Side-chain substitutions in a nanobody directed at a bacterial GIY-YIG domain-containing protein

The site posed a problem of mixed chemistry. The target presented an acidic turn, hydrophobic residues on the adjoining strand and a helix rich in lysine and arginine, so a binder had to accommodate opposite charges on either side of a nonpolar patch. All structures and binding effects described here were computed, and experiments would be required to confirm them.

Target: MHYVYVIRDEEELYIGRTSNLRARIKSHNEGRNRSTKGHQWELIYYEAYKSPEDALKRENQLKKHGNAKRWLKERIMHSLQEDV

Starting nanobody: QVQLVESGGGLVQAGGSLRLSCAASGRTFSVNAMGWFRQAQGKEREFVATITWRRGRTYYTNSVKGRFTISRDDATNTVYLQMNSLKPEDTAIYYCAADHFIFVNDDEDEDDYDYWGQGTQVTVSS

This is the structural model for those sequences.
Amino acid sequence: MHYVYVIRDEEELYIGRTSNLRARIKSHNEGRNRSTKGHQWELIYYEAYKSPEDALKRENQLKKHGNAKRWLKERIMHSLQEDV
Amino acid sequence: QVQLVESGGGLVQAGGSLRLSCAASGRTFSVNAMGWFRQAQGKEREFVATITWRRGRTYYTNSVKGRFTISRDDATNTVYLQMNSLKPEDTAIYYCAADHFIFVNDDEDEDDYDYWGQGTQVTVSS
């Protein structure tokens, strides 16, 4: 399975794609990823795709389209309102 | 409902400085980032700078790094943009914007920001 995921800290979000959620989030929290270094991340949302191409397409959609991000924020608004 | 009011724009000679202010009011407790965009005549609105509310992390577009400084005053819910070494290319309408969360992994997109001010004109003469 291929995952498109959202992680948060207290005020920022990151969208990523991986085949191994647990390992990727550990990598982020250990500071092994340049764009996410210096944060404490919590997984708050993921989508699962059998096709790696479908996952890539969805990741690009979420990164490039404000409407896609806005609808996602609405879908997970309670996860965004919790203190981390 | 968050209201944003900009001030501090004006006319300045190249090499000069201005400080923009943006005061937030209303339901500001859910705002996690505030920043600035600008739009030159005939161009798309572009990201300038943003600051995160709780940790004070700052992000800048490349063309203003080293010249502009974004800061905040938590007591008054106000964000400032100190603009030094101004160039004619900095001439634009500057808009204050606010968002609940920002995304780390992209250029800041105006569609990500929920609240907007009406804008303040900055004109840099040569």
């Amino acid at each position: 399975m291929h995952y498109v995921y959202v992680i948060r800290d207290e005020e920022e979000l990151y969208i990523g794609r991986t085949s191994n959620l647990r390992a990727r989030i550990k990598s982020h929290n250990e500071g092994r990823n340049r764009s996410t270094k210096g944060h404490q991340w919590e997984l708050i949302y993921y989508e699962a795709y059998k096709s790696p191409e479908d996952a890539l397409k969805r990741e690009n959609q979420l990164k490039k389209h404000g409407n896609a991000k806005r609808w996602l924020k609405e879908r997970i608004m309670h996860s965004l309102q919790e203190d981390v | 409902q968050v209201q944003l009011v900009e001030s501090g724009g004006g006319l300045v000679q190249a090499g000069g400085s201005l400080r923009l202010s943006c005061a937030a009011s209303g339901r500001t407790f859910s705002v996690n980032a505030m920043g600035w965009f600008r739009q030159a005549q005939g161009k798309e609105r572009e990201f300038v700078a943003t600051i995160t509310w709780r940790r004070g992390r700052t992000y800048y577009t490349n063309s203003v790094k080293g010249r502009f400084t974004i800061s905040r005053d938590d007591a008054t819910n106000t964000v400032y943009l100190q603009m030094n070494s101004l160039k004619p290319e900095d001439t634009a309408i500057y808009y204050c914007a606010a968002d609940h969360f920002i995304f780390v992994n992209d250029d800041e997109d105006e569609d990500d920001y929920d609240y907007w001010g009406q804008g303040t004109q900055v004109t840099v003469s040569s």

Residues were numbered sequentially along each chain, not by an antibody scheme. In the starting model, the binder's CDR2 loop faced the target's acidic Asp9–Glu12 stretch, while CDR3 paired with the strand at Leu13 and reached the helix at Lys69 and Lys73. All substitutions were in the binder, and each mutant was made from the current lead, initially the starting sequence.

1. Binding with Phe103→Tyr was predicted to worsen. This CDR3 phenylalanine had packed against target Leu13, Ile15, Lys69 and Lys73, and the mutant could not be placed reliably. The added hydroxyl may have been poorly accommodated among these nonpolar side chains and lysine stems.

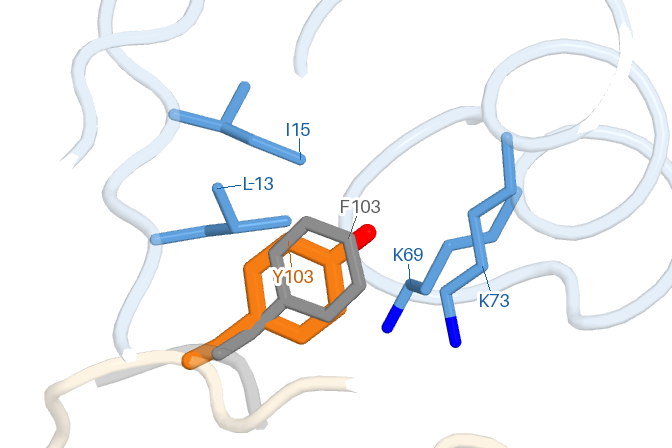
Phe103→Tyr beside Leu13, Ile15, Lys69 and Lys73, with the old side chain in gray, the new one in orange and target residues in blue. Dashes in these pictures mark polar contacts in a single prediction; a bond that most other predictions lack is treated as absent in the text.

2. The modelled interface after Phe101→Gly/Asp106→Asn was plausibly less stable, and its geometry was uncertain. In CDR3, Phe101 had rested against target Arg8, Glu11, Glu12, Leu13 and Leu80, while Asp106 had formed a salt bridge with Lys69. The mutant lacked both the ring and the charge, so their contributions could not be separated.

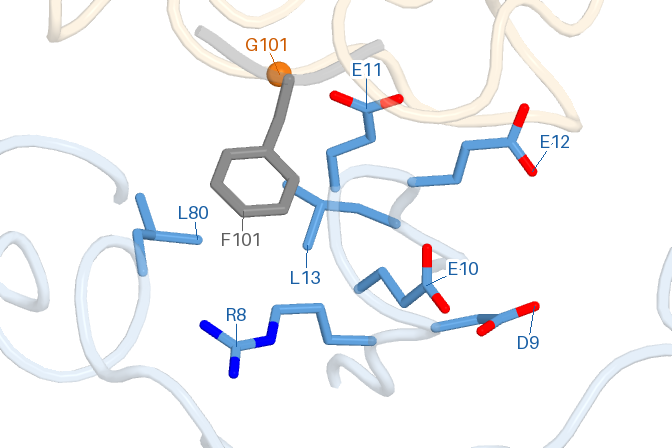
Phe101→Gly with target Arg8 through Leu13 and Leu80.

3. The Ile102→Ser mutant, built from the current lead, was predicted to be the weaker binder and had no well-defined pose. Ile102 had touched target Glu12 and shared backbone hydrogen bonding with Leu13. Serine could form the same backbone bonds, but a small polar residue may have supported this CDR3 strand less well.

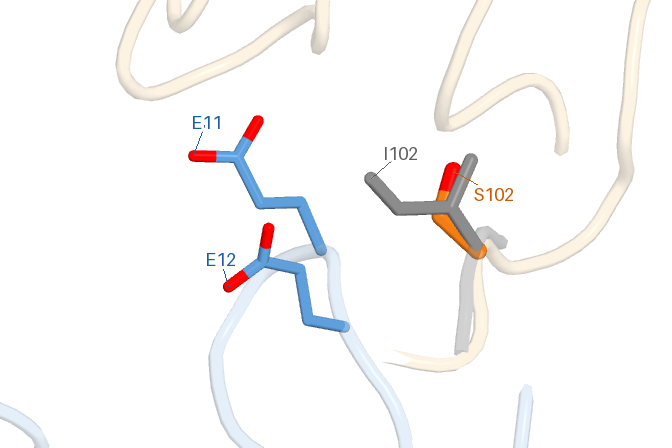
Ile102→Ser near target Glu11 and Glu12.

4. With Ile102→Leu/Asp106→Thr, contact with the target was expected to strengthen. Leu102 kept the backbone pairing with target Leu13 but no longer packed against Glu12. Thr106 lay against target Lys63, and the salt bridge that Asp106 had made to Lys69 was taken up by binder Asp109, which may have offset its loss. Both substitutions entered the current lead, their separate effects unresolved.

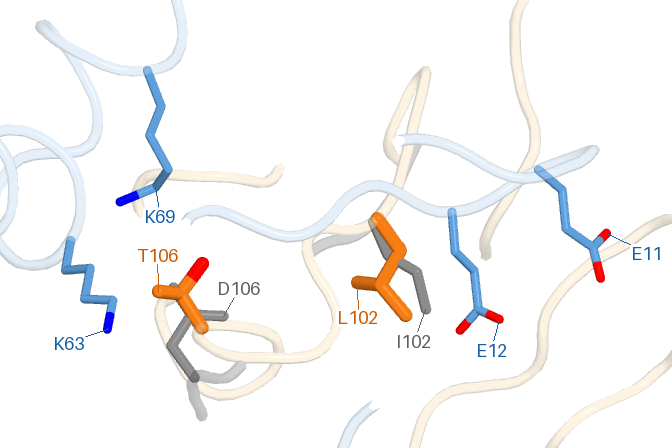
Ile102→Leu/Asp106→Thr with target Glu11, Glu12, Lys63 and Lys69.

5. As a variant of the current lead, Leu102→Phe was computed to be a weaker binder. Leu102 had engaged target Leu13 through its backbone alone, and no dependable arrangement emerged for the mutant. A rigid ring may have fitted poorly beside the paired strands.

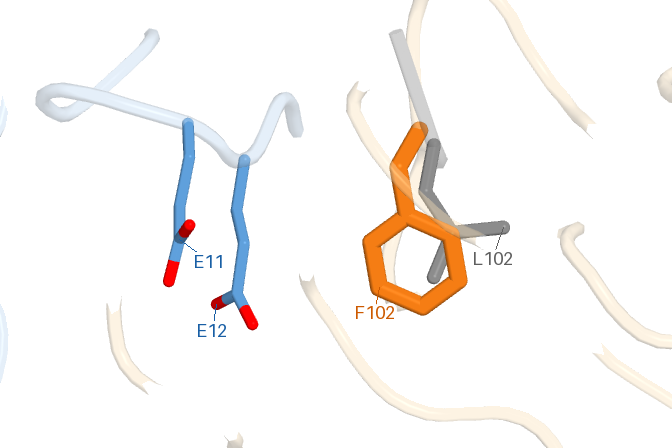
Leu102→Phe near target Glu11 and Glu12.

6. Predicted binding with Arg54→Gln/Arg55→Asn/Asp109→Glu worsened sharply, leaving the complex poorly defined. Both CDR2 arginines had contacted target Glu11, and Arg55 had formed a salt bridge with Glu10. Removing positive charge opposite the acidic turn was a likely cause, although lengthening Asp109 could also have disturbed its bridge to target Lys69.

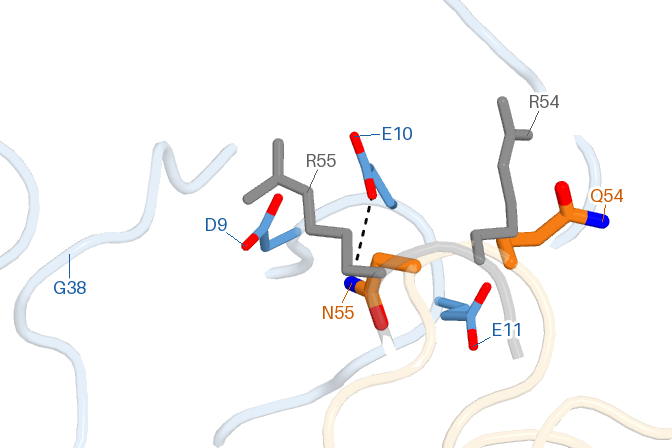
Arg54→Gln/Arg55→Asn with target Asp9, Glu10, Glu11 and Gly38.

7. After Asn32→Ser/Asp112→Trp/Tyr113→Trp, the computed interface was plausibly less stable and could not be located with confidence. Asn32 in CDR1 had touched target Glu11. In CDR3, Asp112 had formed a salt bridge with target Lys69, whereas Tyr113 had made no persistent contact. Exchanging an acid for a bulky indole beside the basic helix may have contributed.

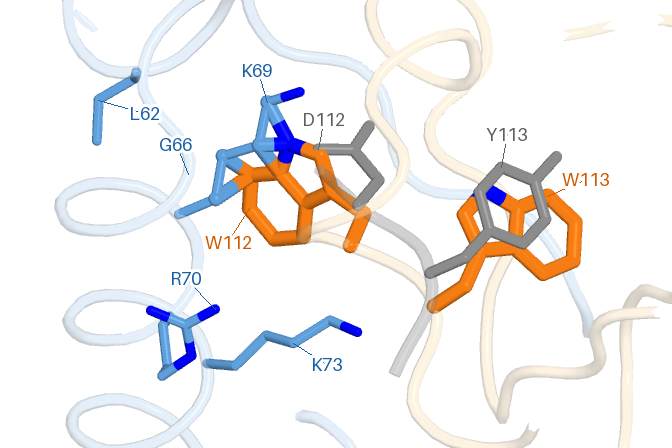
Asp112→Trp/Tyr113→Trp with target Gly66, Lys69, Arg70 and Lys73.

8. Built from the current lead, the Val104→Ile mutant was the stronger binder in the prediction. Ile104 preserved valine's backbone pairing with target Leu13 and its packing against Glu12 and Tyr14, and also reached Trp41. The extra methyl group apparently extended nonpolar contact while keeping the β-branched shape that suits a strand. Binder Phe101 lost its contact with Glu12, and the mutant became the current lead.

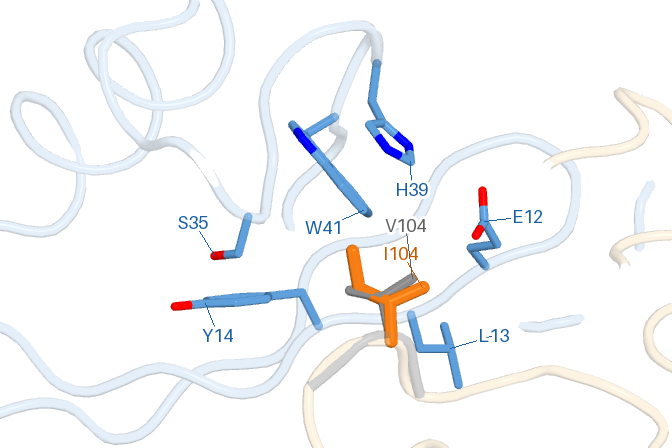
Val104→Ile with target Glu12, Leu13, Tyr14 and Trp41.

9. When Arg57→Tyr was applied, contact with the target was expected to weaken greatly, and no credible pose was obtained. This CDR2 arginine had formed salt bridges with target Asp9 and Glu12 and hydrogen bonds with His39 and the Gly38 backbone. A neutral phenol probably could not replace a charged group that donates hydrogen bonds in several directions.

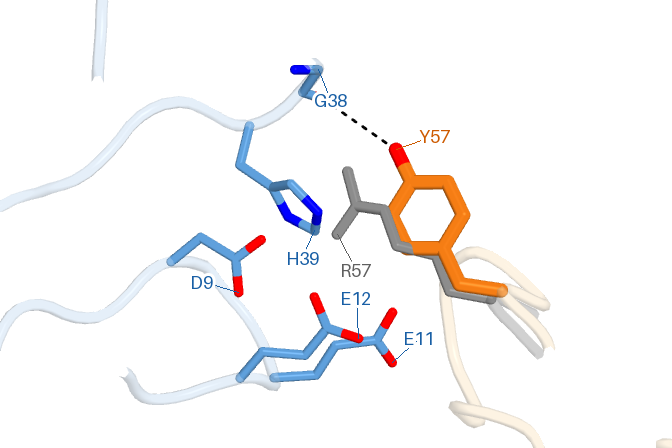
Arg57→Tyr with target Asp9, Glu12, Gly38 and His39.

10. Relative to the current lead, Arg54→Tyr/Phe103→Glu/Ile104→Leu was predicted to be a much weaker binder, with an unresolved binding mode. It removed a positive charge beside target Glu10 and Glu11, put a carboxylate where a ring had covered Leu13 and Ile15, and reshaped the side chain touching Tyr14 and Trp41. Any of these could have been costly.

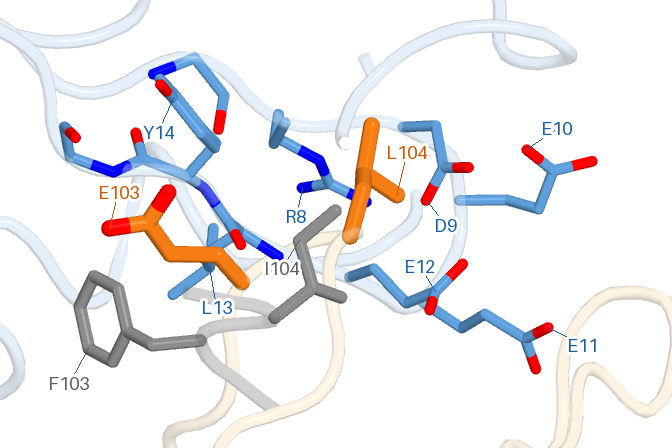
Phe103→Glu/Ile104→Leu laid onto the earlier design's pose, with target Ile7 through Ile15.

11. Binding with Asn32→Asp worsened in the model. Asp32 still touched target Glu11, now bringing like charges together. Binder Trp53 lost its backbone hydrogen bond to Glu11, and Arg54 and Arg55 stopped packing against Glu10. New contacts from binder His100 to Lys73 and Thr106 to Lys69 apparently did not compensate in this background.

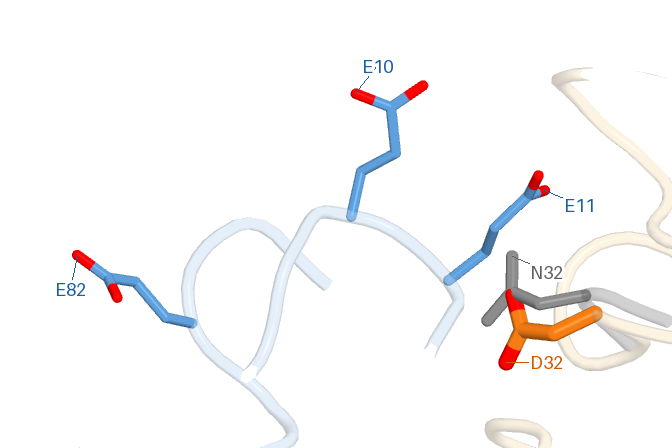
Asn32→Asp near target Glu10 and Glu11.

12. The predicted interface after Phe103→Trp was plausibly more stable. The indole retained contact with target Leu13, Ile15, Lys69 and Lys73 and extended to Val6, suggesting that the patch had room for a larger, mostly nonpolar ring. In CDR2, Arg55 exchanged packing on target Glu10 and Glu11 for bonds to Asp9 and His39, and Trp53 lost its hydrogen bond to Glu11. The substitution was carried forward.

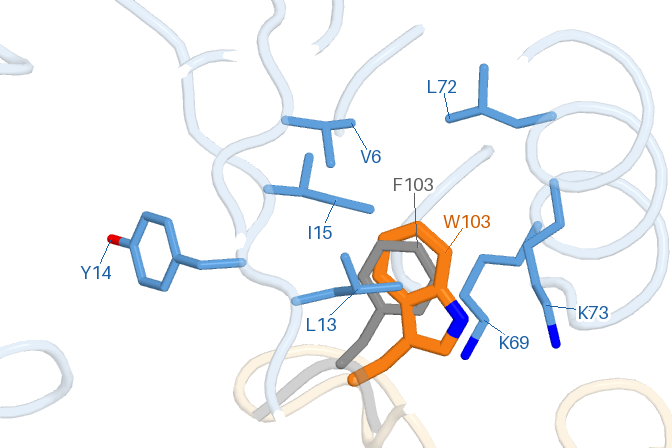
Phe103→Trp with target Val6, Leu13, Ile15, Lys69 and Lys73.

13. The Leu102→Met/Ile104→Val mutant was computed to be neither stronger nor weaker than the current lead, which was retained. Met102 kept leucine's backbone bonds to target Glu11 and Leu13, while Val104 fell short of Trp41. New contacts from binder Arg55 to Glu11 and Tyr59 to Glu12 may have balanced that loss.

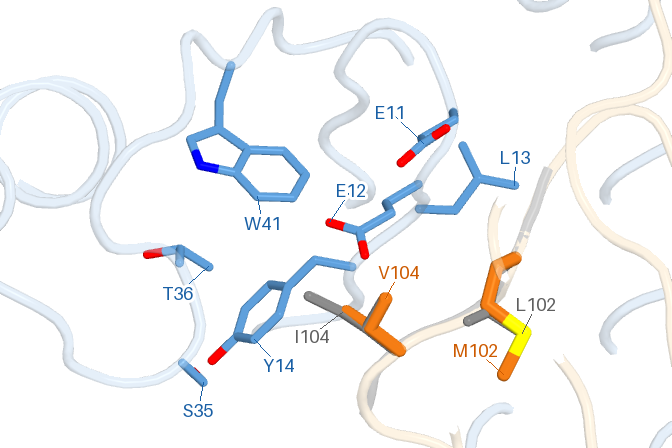
Leu102→Met/Ile104→Val with target Glu11 through Tyr14 and Trp41.

14. With Leu102→Ile/Ile104→Val, contact with the target was expected to weaken. Val104 again missed target Trp41, while Ile102 kept the backbone bonds and added packing on Glu12. Because this mutant differed from the preceding one only at position 102, isoleucine appeared less suitable there than methionine. The contacts did not explain why.

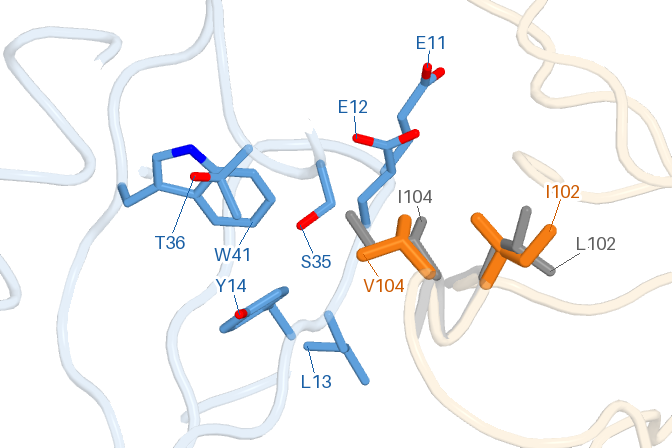
Leu102→Ile/Ile104→Val with target Glu11 through Tyr14 and Trp41.

15. As a variant of the current lead, Trp103→Met was a far weaker binder by prediction. Methionine still touched target Leu13, Ile15 and Lys69 but reached neither Val6 nor Lys73. Binder Arg55 also gave up Asp9 and His39, although Arg57 gained Asp9 and Gly38. A slender, flexible chain probably filled the space between strand and helix less well than a flat ring.

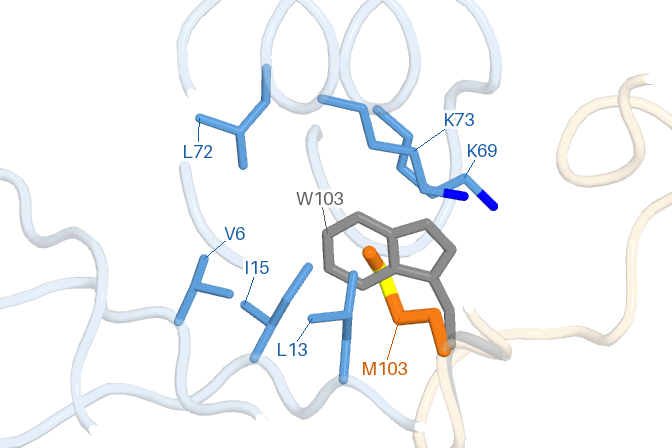
Trp103→Met with target Val6, Leu13, Ile15, Lys69 and Lys73.

16. Binding with Leu102→Glu was predicted to worsen greatly, and the model did not settle on a clear complex. Leu102 had paired with the backbones of target Glu11 and Leu13. A carboxylate so near Glu11 and Glu12 was probably repelled, disfavoring that pairing.

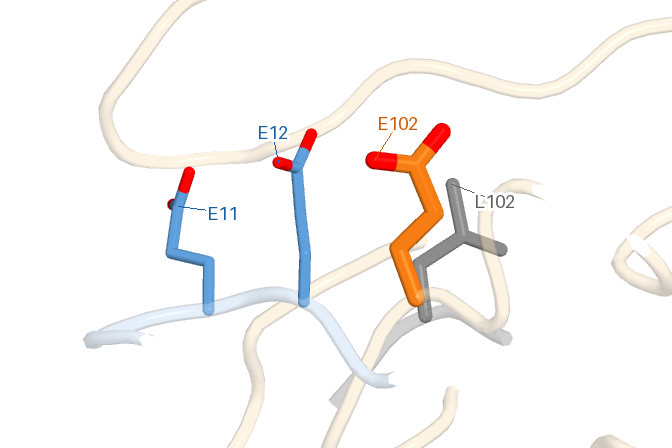
Leu102→Glu near target Glu11 and Glu12.

17. The modelled interface after Asp99→Tyr was plausibly much less stable, with no trustworthy pose. Asp99, early in CDR3, had formed a salt bridge with target Lys73. Tyrosine removed that charge and added considerable bulk, which may have crowded the base of the loop.

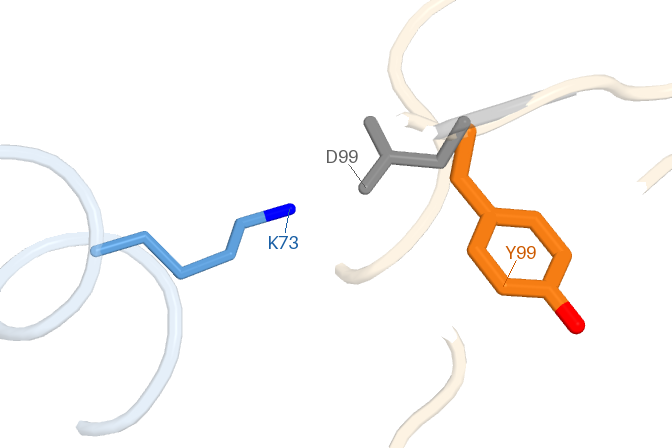
Asp99→Tyr beside target Lys73.

18. The Trp53→Gln/Asp99→Val mutant, built from the current lead, was the stronger binder in the model. Gln53 made a backbone hydrogen bond to target Glu11, which Trp53 had only grazed. Val99 scarcely reached Lys73, so that salt bridge was dispensable here, and bulk seemed the likelier problem with tyrosine. Binder Arg55 traded target Asp9 for the Gly38 backbone, Tyr59 bonded to Glu12, and Phe101 gained Glu10. The substitutions were adopted together, with neither separately credited.

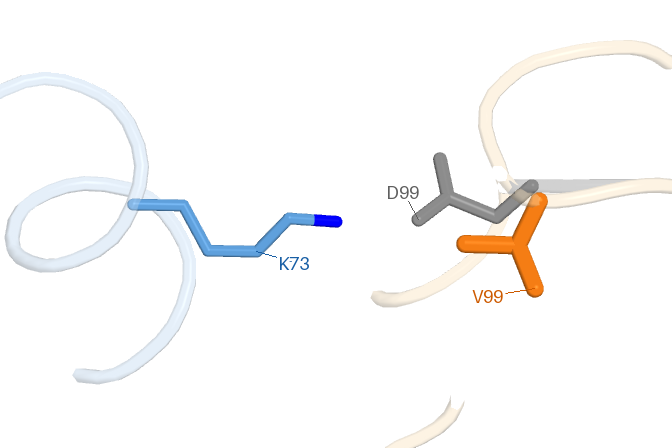
Asp99→Val beside target Lys73.

19. When Asn32→Asp/Gln53→Leu/Trp103→Phe was applied, contact with the target was expected to strengthen, and the mutant became the current lead. Locally, the contacts did not account for this: Asp32 sat near the like charge of target Glu11, Leu53 lost the hydrogen bond to it, and Phe103 gave up Val6. Elsewhere, binder Arg57 engaged Asp9 and the Gly38 backbone as Arg55 left Gly38 and His39, and His100 gained a backbone hydrogen bond to Lys73. Asp32 and Phe103 had each been less favorable in single comparisons, so their effects may have depended on the surrounding sequence.

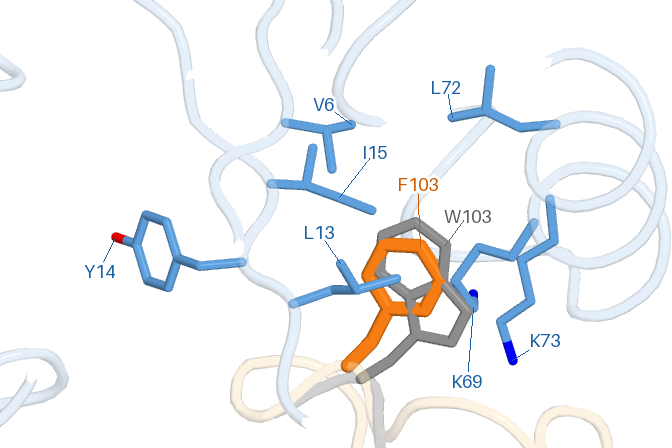
Trp103→Phe with target Val6, Leu13, Ile15, Lys69 and Lys73.

This last mutant was the best design overall, with a confidently modelled interface and predicted binding far better than at the start. It carried Asn32→Asp/Trp53→Leu/Asp99→Val/Ile102→Leu/Val104→Ile/Asp106→Thr, position 103 having returned to phenylalanine.

Final nanobody: QVQLVESGGGLVQAGGSLRLSCAASGRTFSVDAMGWFRQAQGKEREFVATITLRRGRTYYTNSVKGRFTISRDDATNTVYLQMNSLKPEDTAIYYCAAVHFLFINTDEDEDDYDYWGQGTQVTVSS

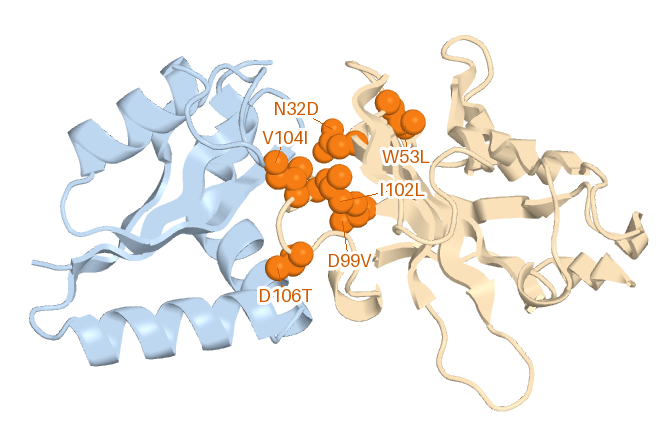
The final complex, with the target in pale blue, the binder in pale orange and side chains that differ from the start as orange spheres.

The predictions favored a binder whose CDR3 paired with the target backbone around Leu13 and carried nonpolar side chains along that strand. Binder Phe101 covered target Leu13 and Leu80. Position 102 suited leucine or methionine, whereas serine, phenylalanine and especially glutamate were disfavored. Position 103 called for phenylalanine or tryptophan against Leu13, Ile15 and the lysine stems, with tyrosine and methionine faring worse. At position 104, isoleucine provided the reach to target Trp41.

Around this core, the models favored complementary charge. Binder Arg57 had the clearest individual support at the acidic turn, accompanied by Arg54 and Arg55, while Asp112 and Asp114 met target Lys69 and Arg70 on the helix. The salt bridges from binder positions 99 and 106 could be given up in favorable combinations, but a bulky ring at 99 was disfavored. The main changes to avoid were removing the CDR2 arginines and adding acid near target Glu11 and Glu12, with Asp32 accepted only alongside other substitutions.